The target was GrlR, a negative regulator of type III secretion from Enterobacterales.

Target sequence: MKNGLYAVNFRSNNQDYGSGIVSVNNDAVNGGDFGFYYQGKFSGNQIKLSVRQFNSNAQSVFGPLNNFHLILSISDEGNNGYLLEGHVAENASFRLQVTAKKVADLTC

Starting antibody Fv, with each chain numbered sequentially: VH: EVQLVQSGAEVKKPGSSVKVSCKASGGSFSNSKISWVRQAPGQGLEWMGAIKVMYGTTNYAQKFQGRVTITADESTSTAYMELSSLRSEDTAVYYCARRDIYIPDAYYWGQGTLVTVSS VL: NFMLTQPHSVSESPGKTVTISCTRSSGRIDFFNVQWYQQRPGSAPTTVIYENNKRPSGVPDRFSGSIDSSSNSASLTISGLKTEDEADYYCQSVSIYGPGMIFGGGTKLTVL

Modelled complex:
């Protein structure tokens, strides 16, 4: 995944939808939304992304899950866009897709 | 047992606005995702937008962006959909549909509200 | 965005079995859950299948849902058809590329 600042949208298999922002710097991914932060590092085309609640009034797209990991695989969709697909590491019945669209370069 | 009761039919003139109510009973209103879906005469179902009640977060279909406003009042367990700048093609039955955002569950539908836009 | 394609109409005799198809034009049918709604004439939709194959309370077990990944389609199967099953049926899913529910065009079931 190219370095940059990305707008992300995500949807769970139970049709819940959300959005956030991430930075990607040398395969390191750091980001969040109004209730959760995400951290991980790509290994090839896969990432294990830690997702943790920082706002107790927030819900994930998986409802009650507040602290979990995502196993995501990435594919290039062109036009500075990527699609990720995967599941919650702790319970694979929770699946999601993510789109990432580059919105800016990193300021370093 | 979830039930949704909508406000009564309305006749509106072009250029005006309509606000349809959807009162929920049963289940947790705060845990609700309320979708608004319309059906023009003889046509299929068309999604307009939705609200997650606890957070007040809304999403709208591109077609209705700027004309539709969806709100919820937790104290009365009631969701609202307001459509402005009405045109004759907005004549339809407007439905609310509710599901729980935590527990996998079916959508439960209101009885529908006929809005007729005529000059 | 994507489309869900259903036959415009199907008909079958009471006591028989009918299957209504719902084919997804892009993206995988088996990733996001599919719902099925029944709408009798003059009535609001009601959910007959959610999460691909689950029935809400009060829906008879002669209604079943399935997914076929190879044809990228969902199916609603109604066995032991009754005249009360005469209705329009809609499938529904979603995609990552938008926030909304996407409905099939609907299928009119006639029980002759």
């Amino acid at each position: 995944m190219k370095n940059g600042l990305y707008a992300v949208n995500f949807r769970s298999n139970n049709q819940d939808y959300g959005s956030g922002i991430v930075s990607v710097n040398n395969d390191a991914v750091n980001g969040g939304d109004f209730g959760f932060y995400y951290q991980g590092k790509f290994s090839g085309n896969q990432i294990k992304l830690s997702v943790r609640q920082f706002n107790s009034n927030a819900q994930s797209v998986f409802g009650p899950l507040n602290n979990f990991h995502l196993i995501l695989s990435i594919s290039d969709e062109g036009n500075n866009g990527y699609l990720l697909e995967g599941h919650v590491a702790e319970n694979a019945s929770f699946r999601l897709q993510v789109t990432a669209k580059k919105v800016a370069d990193l300021t370093c | 047992e979830v039930q949704l009761v909508q406000s009564g039919a309305e006749v509106k003139k072009p250029g005006s606005s309509v606000k349809v109510s959807c009162k929920a009973s049963g289940g947790s209103f705060s845990n609700s995702k309320i979708s608004w879906v319309r059906q023009a005469p003889g046509q299929g179902l068309e999604w307009m937008g939705a609200i997650k009640v606890m957070y007040g977060t809304t999403n709208y279909a591109q077609k209705f962006q700027g004309r539709v406003t969806i709100t919820a009042d937790e104290s009365t367990s009631t969701a609202y959909m307001e459509l402005s700048s009405l045109r004759s093609e907005d004549t339809a039955v407007y439905y609310c549909a509710r599901r729980d955002i935590y527990i996998p569950d079916a959508y439960y539908w209101g009885q529908g509200t006929l809005v007729t836009v005529s000059s | 965005n994507f489309m869900l394609t259903q036959p415009h109409s199907v008909s079958e005799s009471p006591g028989k079995t009918v299957t209504i198809s719902c084919t997804r034009s892009s993206g995988r049918i088996d990733f996001f859950n599919v719902q099925w709604y029944q709408q009798r004439p003059g009535s609001a939709p009601t959910t007959v299948i959610y999460e691909n194959n689950k029935r809400p309370s009060g829906v008879p077990d002669r209604f079943s849902g399935s997914i076929d990944s190879s044809s990228n389609s969902a199916s609603l199967t109604i066995s032991g058809l009754k005249t009360e099953d005469e209705a329009d049926y809609y499938c529904q899913s979603v995609s990552i590329y938008g926030p909304g529910m996407i409905f099939g065009g609907g299928t009119k079931l006639t029980v002759l």

Nothing was measured here; all structures and effects on binding came from a structure prediction model.

## Design 1: H:Y102L and L:P99V

In the starting antibody, H:Y102 lay against Q59 and G63 (H: and L: mark the heavy and light chains; target residues have no prefix). L:P99 touched Y17 and hydrogen-bonded to R11 through its backbone. The mutations were predicted to be very harmful, and no reliable pose emerged. Losing the aromatic ring, proline's rigidity or both may have been responsible.

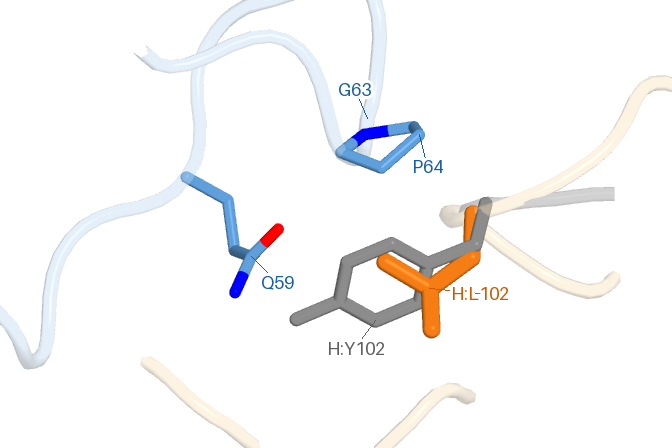
H:Y102L laid onto the earlier pose near Q59, G63 and P64, with the old side chain gray, the new one orange and target residues blue. Dashes in these pictures mark polar contacts in a single prediction; a bond that most other predictions lack is treated as absent in the text.

## Design 2: L:N33Y and L:V94P

L:N33 hydrogen-bonded with N13, N14 and Q15, while L:V94 rested on R11 and Q15. Computed binding went down sharply, and the model could not place the antibody with confidence. Tyrosine may have crowded the target loop, or proline may have distorted CDR-L3.

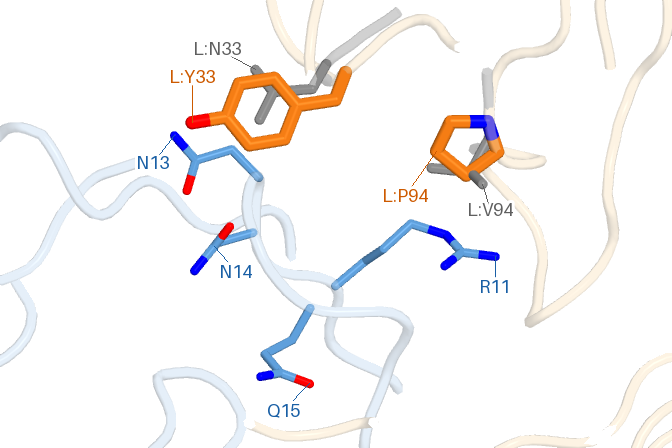
L:N33Y and L:V94P beside R11, N13, N14 and Q15.

## Design 3: H:K52R and L:V94H

H:K52 formed a salt bridge with D16 and a hydrogen bond to the Y17 backbone; L:V94 contacted R11 and Q15. This design was far inferior by the score, with an uncertain pose. Arginine kept the charge, so its shape or the bulkier, more polar histidine was the likelier problem.

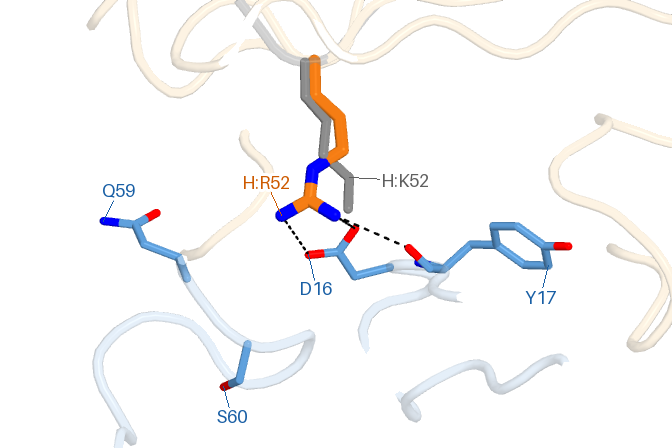
H:K52R near D16, Y17, Q59 and S60.

## Design 4: H:R99H and L:F32T

H:R99 donated a hydrogen bond to the N14 backbone, and L:F32 covered R11, S12, N13 and Q97. Replacing both was predicted to destabilize the complex severely. No dependable contacts could be read, but histidine's shorter reach and threonine's smaller surface were both plausible causes.

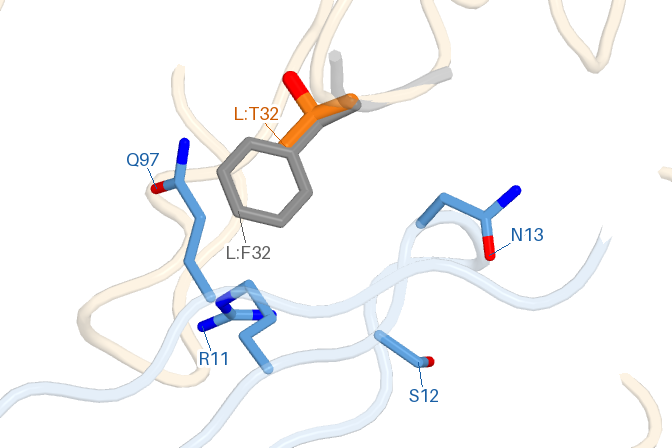
L:F32T overlaid on the earlier pose, with R11, S12, N13 and Q97.

## Design 5: L:I96L

L:I96 sat among F10, R11, Q97, V98 and T99 on the target's strands. Leucine sent computed binding steeply down and left the pose unresolved. The two side chains are isomers, which pointed to shape: this site probably favored branching at the beta carbon, next to the backbone.

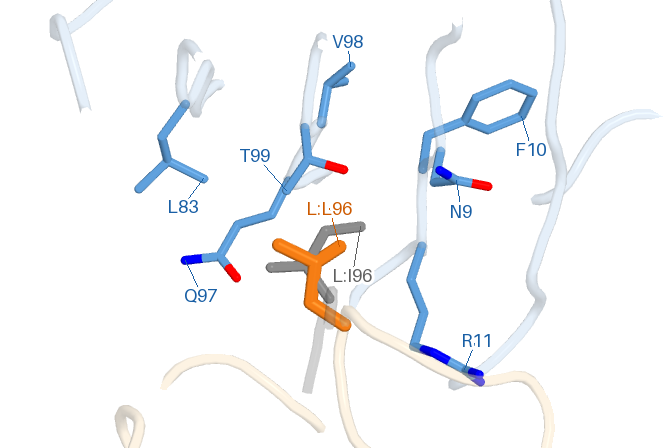
L:I96L among F10, R11, Q97, V98 and T99.

## Design 6: L:F31Y

L:F31 lay across E85, R95, L96 and Q97, with a hydrogen bond from its backbone to R95. Tyrosine was predicted to be harmful. It kept the other three neighbors but lost both interactions with R95, perhaps because the ring shifted to accommodate the hydroxyl.

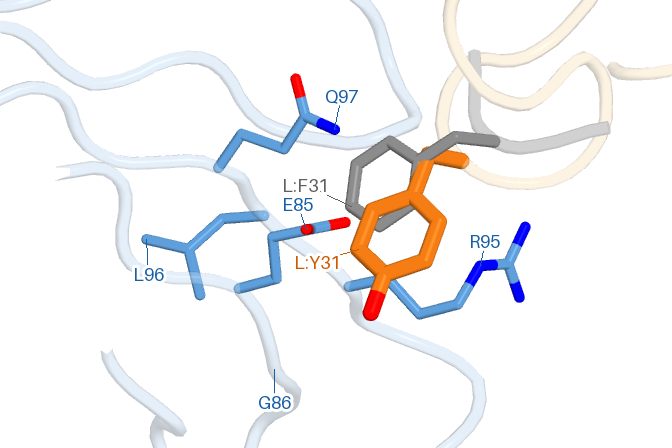
L:F31Y with E85, G86, R95, L96 and Q97.

## Design 7: L:I96V and L:G98E

L:I96 occupied the patch spanning F10, R11 and Q97 to T99, and the L:G98 backbone hydrogen-bonded to R11. Computed binding went up, making this the running best. Both positions kept their contacts. Valine may have offered beta branching with less bulk, while glutamate may have complemented R11's charge, though no salt bridge appeared. Neither mutation was tested alone.

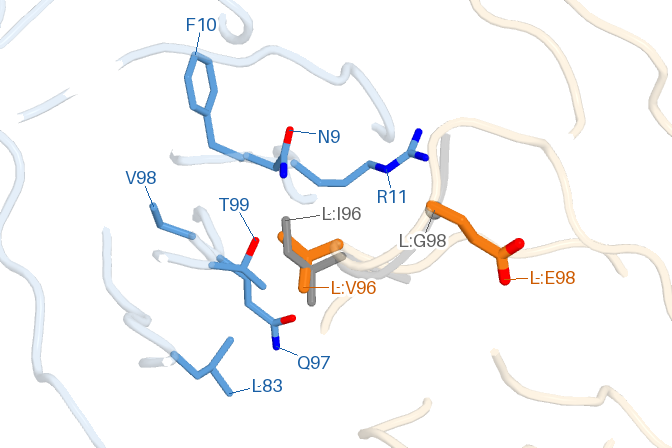
L:I96V and L:G98E near F10, R11, Q97, V98 and T99.

## Design 8: L:Q35Y and L:G100W

In the new running best, L:Q35 hydrogen-bonded to Q15 and L:G100 only grazed R11. The pair was predicted to be harmless but no help, and was not kept. Tyrosine leaned on Q15, and the tryptophan's backbone bonded to R11, possibly offsetting the lost hydrogen bond.

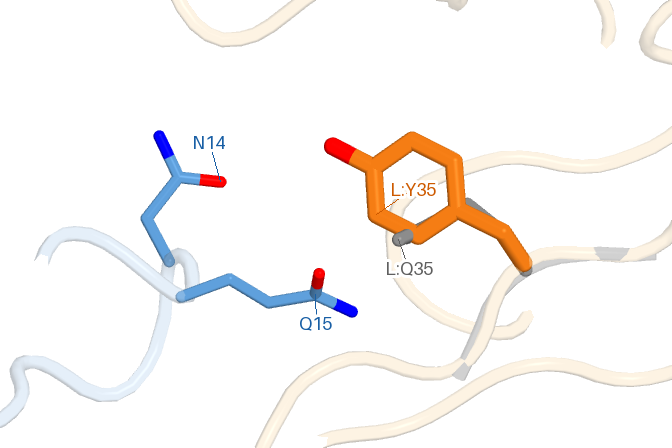
L:Q35Y beside N14 and Q15.

## Design 9: L:Y97I

L:Y97 hydrogen-bonded to E77 and lay against both E77 and T99. By the score, isoleucine was far inferior. It lost those partners and merely brushed Y17; new contacts of H:Y55 with N57 and H:I101 with Q59 did not compensate. Reaching the acidic E77 probably took tyrosine's length and hydroxyl.

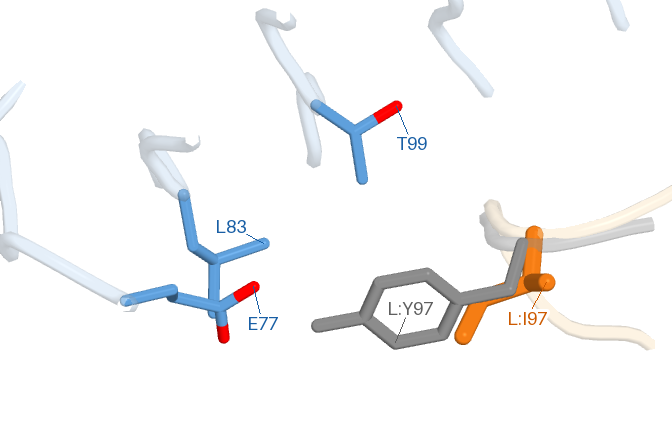
L:Y97I with E77, L83 and T99.

## Design 10: L:F31Y and L:E51L

L:F31 covered E85 and R95 to Q97, whereas L:E51 hardly reached N14. Together the mutations were predicted to destabilize the complex strongly. Tyrosine hydrogen-bonded to the G86 and L96 backbones but left E85 and R95, leucine stayed peripheral, and H:Y102 lost G63. Losing R95 echoed design 6, although L:E51L may have added to the damage.

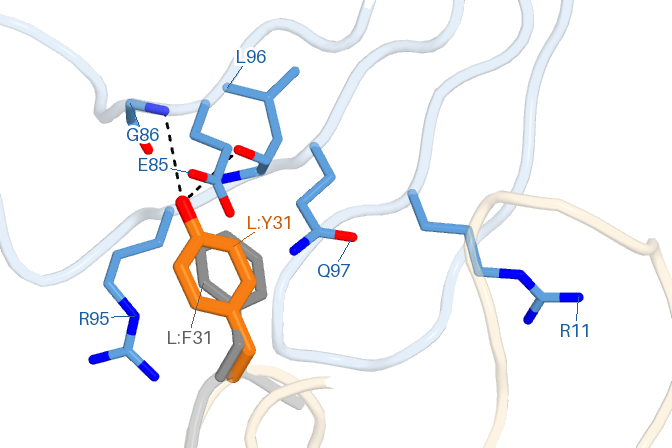
L:F31Y near E85, G86, R95, L96 and Q97.

## Design 11: L:S95D

L:S95 used its backbone to hydrogen-bond with R11. With aspartate, computed binding stayed about level, so serine remained. The bond survived, and H:Y55 gained packing and a hydrogen bond with N57. A contact made through the backbone presumably depended little on this side-chain swap.

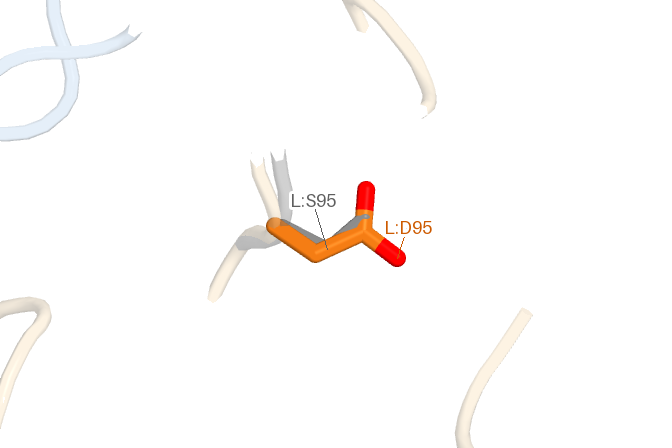
L:S95D, with no target residue close enough to draw.

## Design 12: L:S93Y and L:P99V

L:S93 had only marginal contact with Q15, while L:P99 engaged R11 and Y17. The combination was predicted to be highly harmful and gave no trustworthy pose. Sharing L:P99V with design 1 suggested that proline helped shape CDR-L3, but that mutation was never isolated, and the large tyrosine could also have interfered.

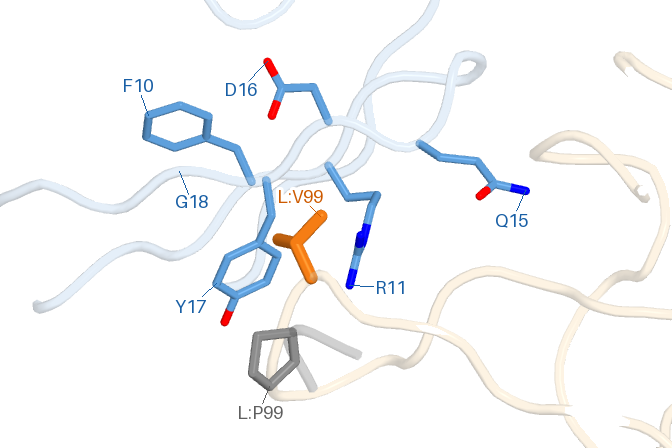
L:P99V laid onto the earlier pose near R11, Q15, D16 and Y17.

## Design 13: L:M101K

L:M101 had no consistent contact with the target. Lysine was predicted to stabilize the complex and joined the running best. It only skimmed Q15, but H:I101 gained packing against Q59 and the L:G100 backbone bonded to R11. Meanwhile, hydrogen bonds from L:N33 to N14 and L:Q35 to Q15 disappeared. These mixed changes did not clearly explain the gain.

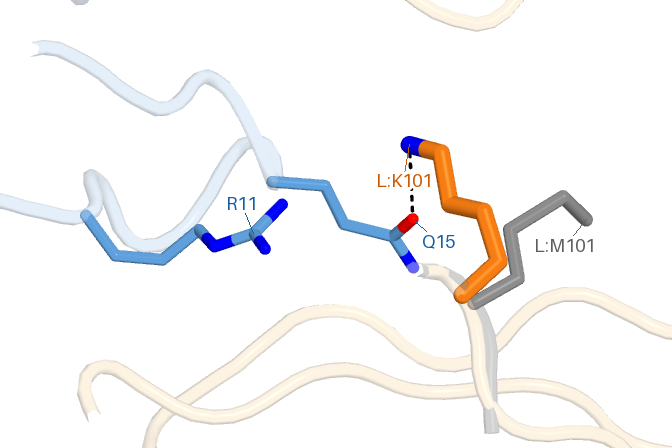
L:M101K beside R11 and Q15.

## Design 14: H:S28T and H:I101P

H:S28 had no regular target partner; H:I101 met Q59 through packing and a backbone hydrogen bond. The design was superior by the score, and both mutations were carried forward. Threonine stayed unengaged and proline settled against G63, while H:N31 gained a hydrogen bond to Q59 and H:M54 reached N57. Proline may have stiffened CDR-H3 favorably, though the two contributions could not be separated.

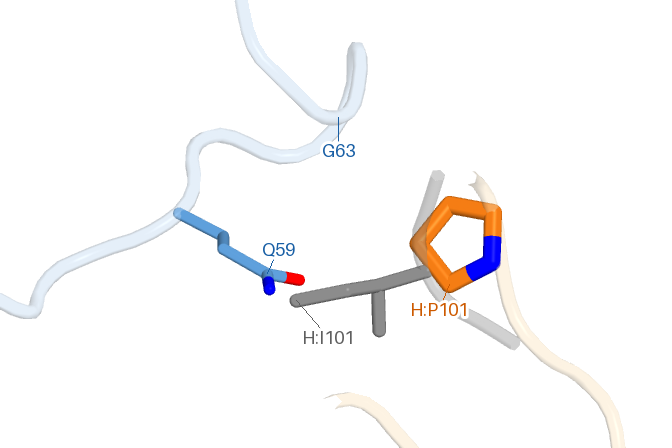
H:I101P near Q59 and G63, with the old binder laid onto the new pose.

## Design 15: L:N33S

L:N33 touched N13, made two hydrogen bonds with its backbone, and used its own backbone to bond with Q15. Serine was predicted to be harmless, without benefit, and was not adopted. It preserved those bonds and traded the N13 packing for another bond to Q15, so a small polar residue seemed sufficient.

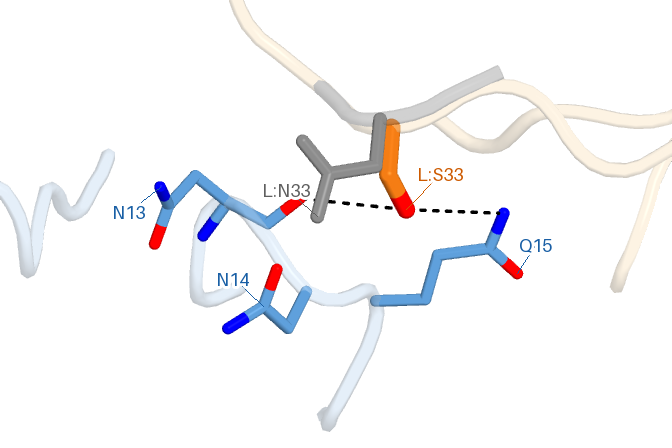
L:N33S with N13, N14 and Q15.

## Design 16: H:K33A and L:S95D

In the running best, H:K33 formed a salt bridge with D16, and L:S95 touched R11 only lightly. Computed binding hardly moved, and neither mutation was retained. Alanine lost the bridge, while the aspartate's backbone bonded to R11. H:K52 also paired with D16, which may have made a second lysine dispensable.

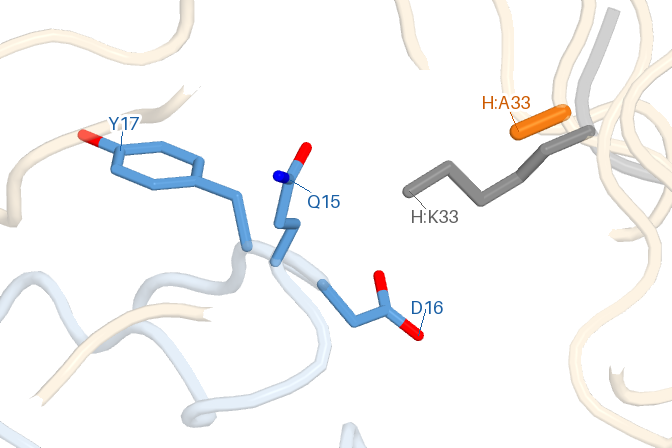
H:K33A near Q15, D16 and Y17.

## What the predictions favored

Design 14 was the overall best, far superior to the start by the score and with a confidently modelled interface. It carried H:S28T, H:I101P, L:I96V, L:G98E and L:M101K.

Final sequence: VH: EVQLVQSGAEVKKPGSSVKVSCKASGGTFSNSKISWVRQAPGQGLEWMGAIKVMYGTTNYAQKFQGRVTITADESTSTAYMELSSLRSEDTAVYYCARRDPYIPDAYYWGQGTLVTVSS VL: NFMLTQPHSVSESPGKTVTISCTRSSGRIDFFNVQWYQQRPGSAPTTVIYENNKRPSGVPDRFSGSIDSSSNSASLTISGLKTEDEADYYCQSVSVYEPGKIFGGGTKLTVL

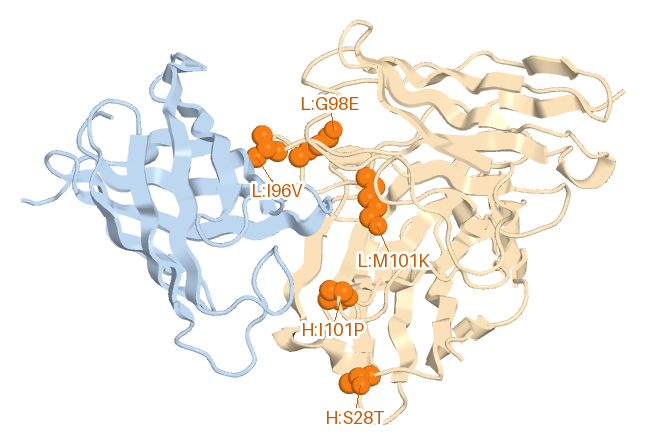
The final complex, with GrlR pale blue, the antibody pale orange and side chains that differ from the start as orange spheres.

The clearest preferences lay where the light chain met the target's strands. The predictions favored a beta-branched hydrophobic residue, as in L:V96, over F10, R11 and Q97 to T99. They also favored the ring and hydroxyl of L:Y97 at E77, and the plain aromatic ring of L:F31 against E85 and R95. Beside N13, either asparagine or serine served at L:33.

Other positions were changed only in pairs, so their evidence was weaker. The best model kept aromatic L:F32 and compact L:V94 on R11, L:P99 on Y17, positively charged H:K52 at D16, and the long H:R99 reaching N14. H:P101 and H:Y102 covered the loop around Q59, G63 and P64, alongside the untested H:Y55.

The predictions argued against L:I96L, L:Y97I and L:F31Y individually and, less certainly, against replacing L:V94 or L:P99. Even conservative mutations were costly at closely packed sites, whereas a backbone-mediated position such as L:S95 tolerated a new charge.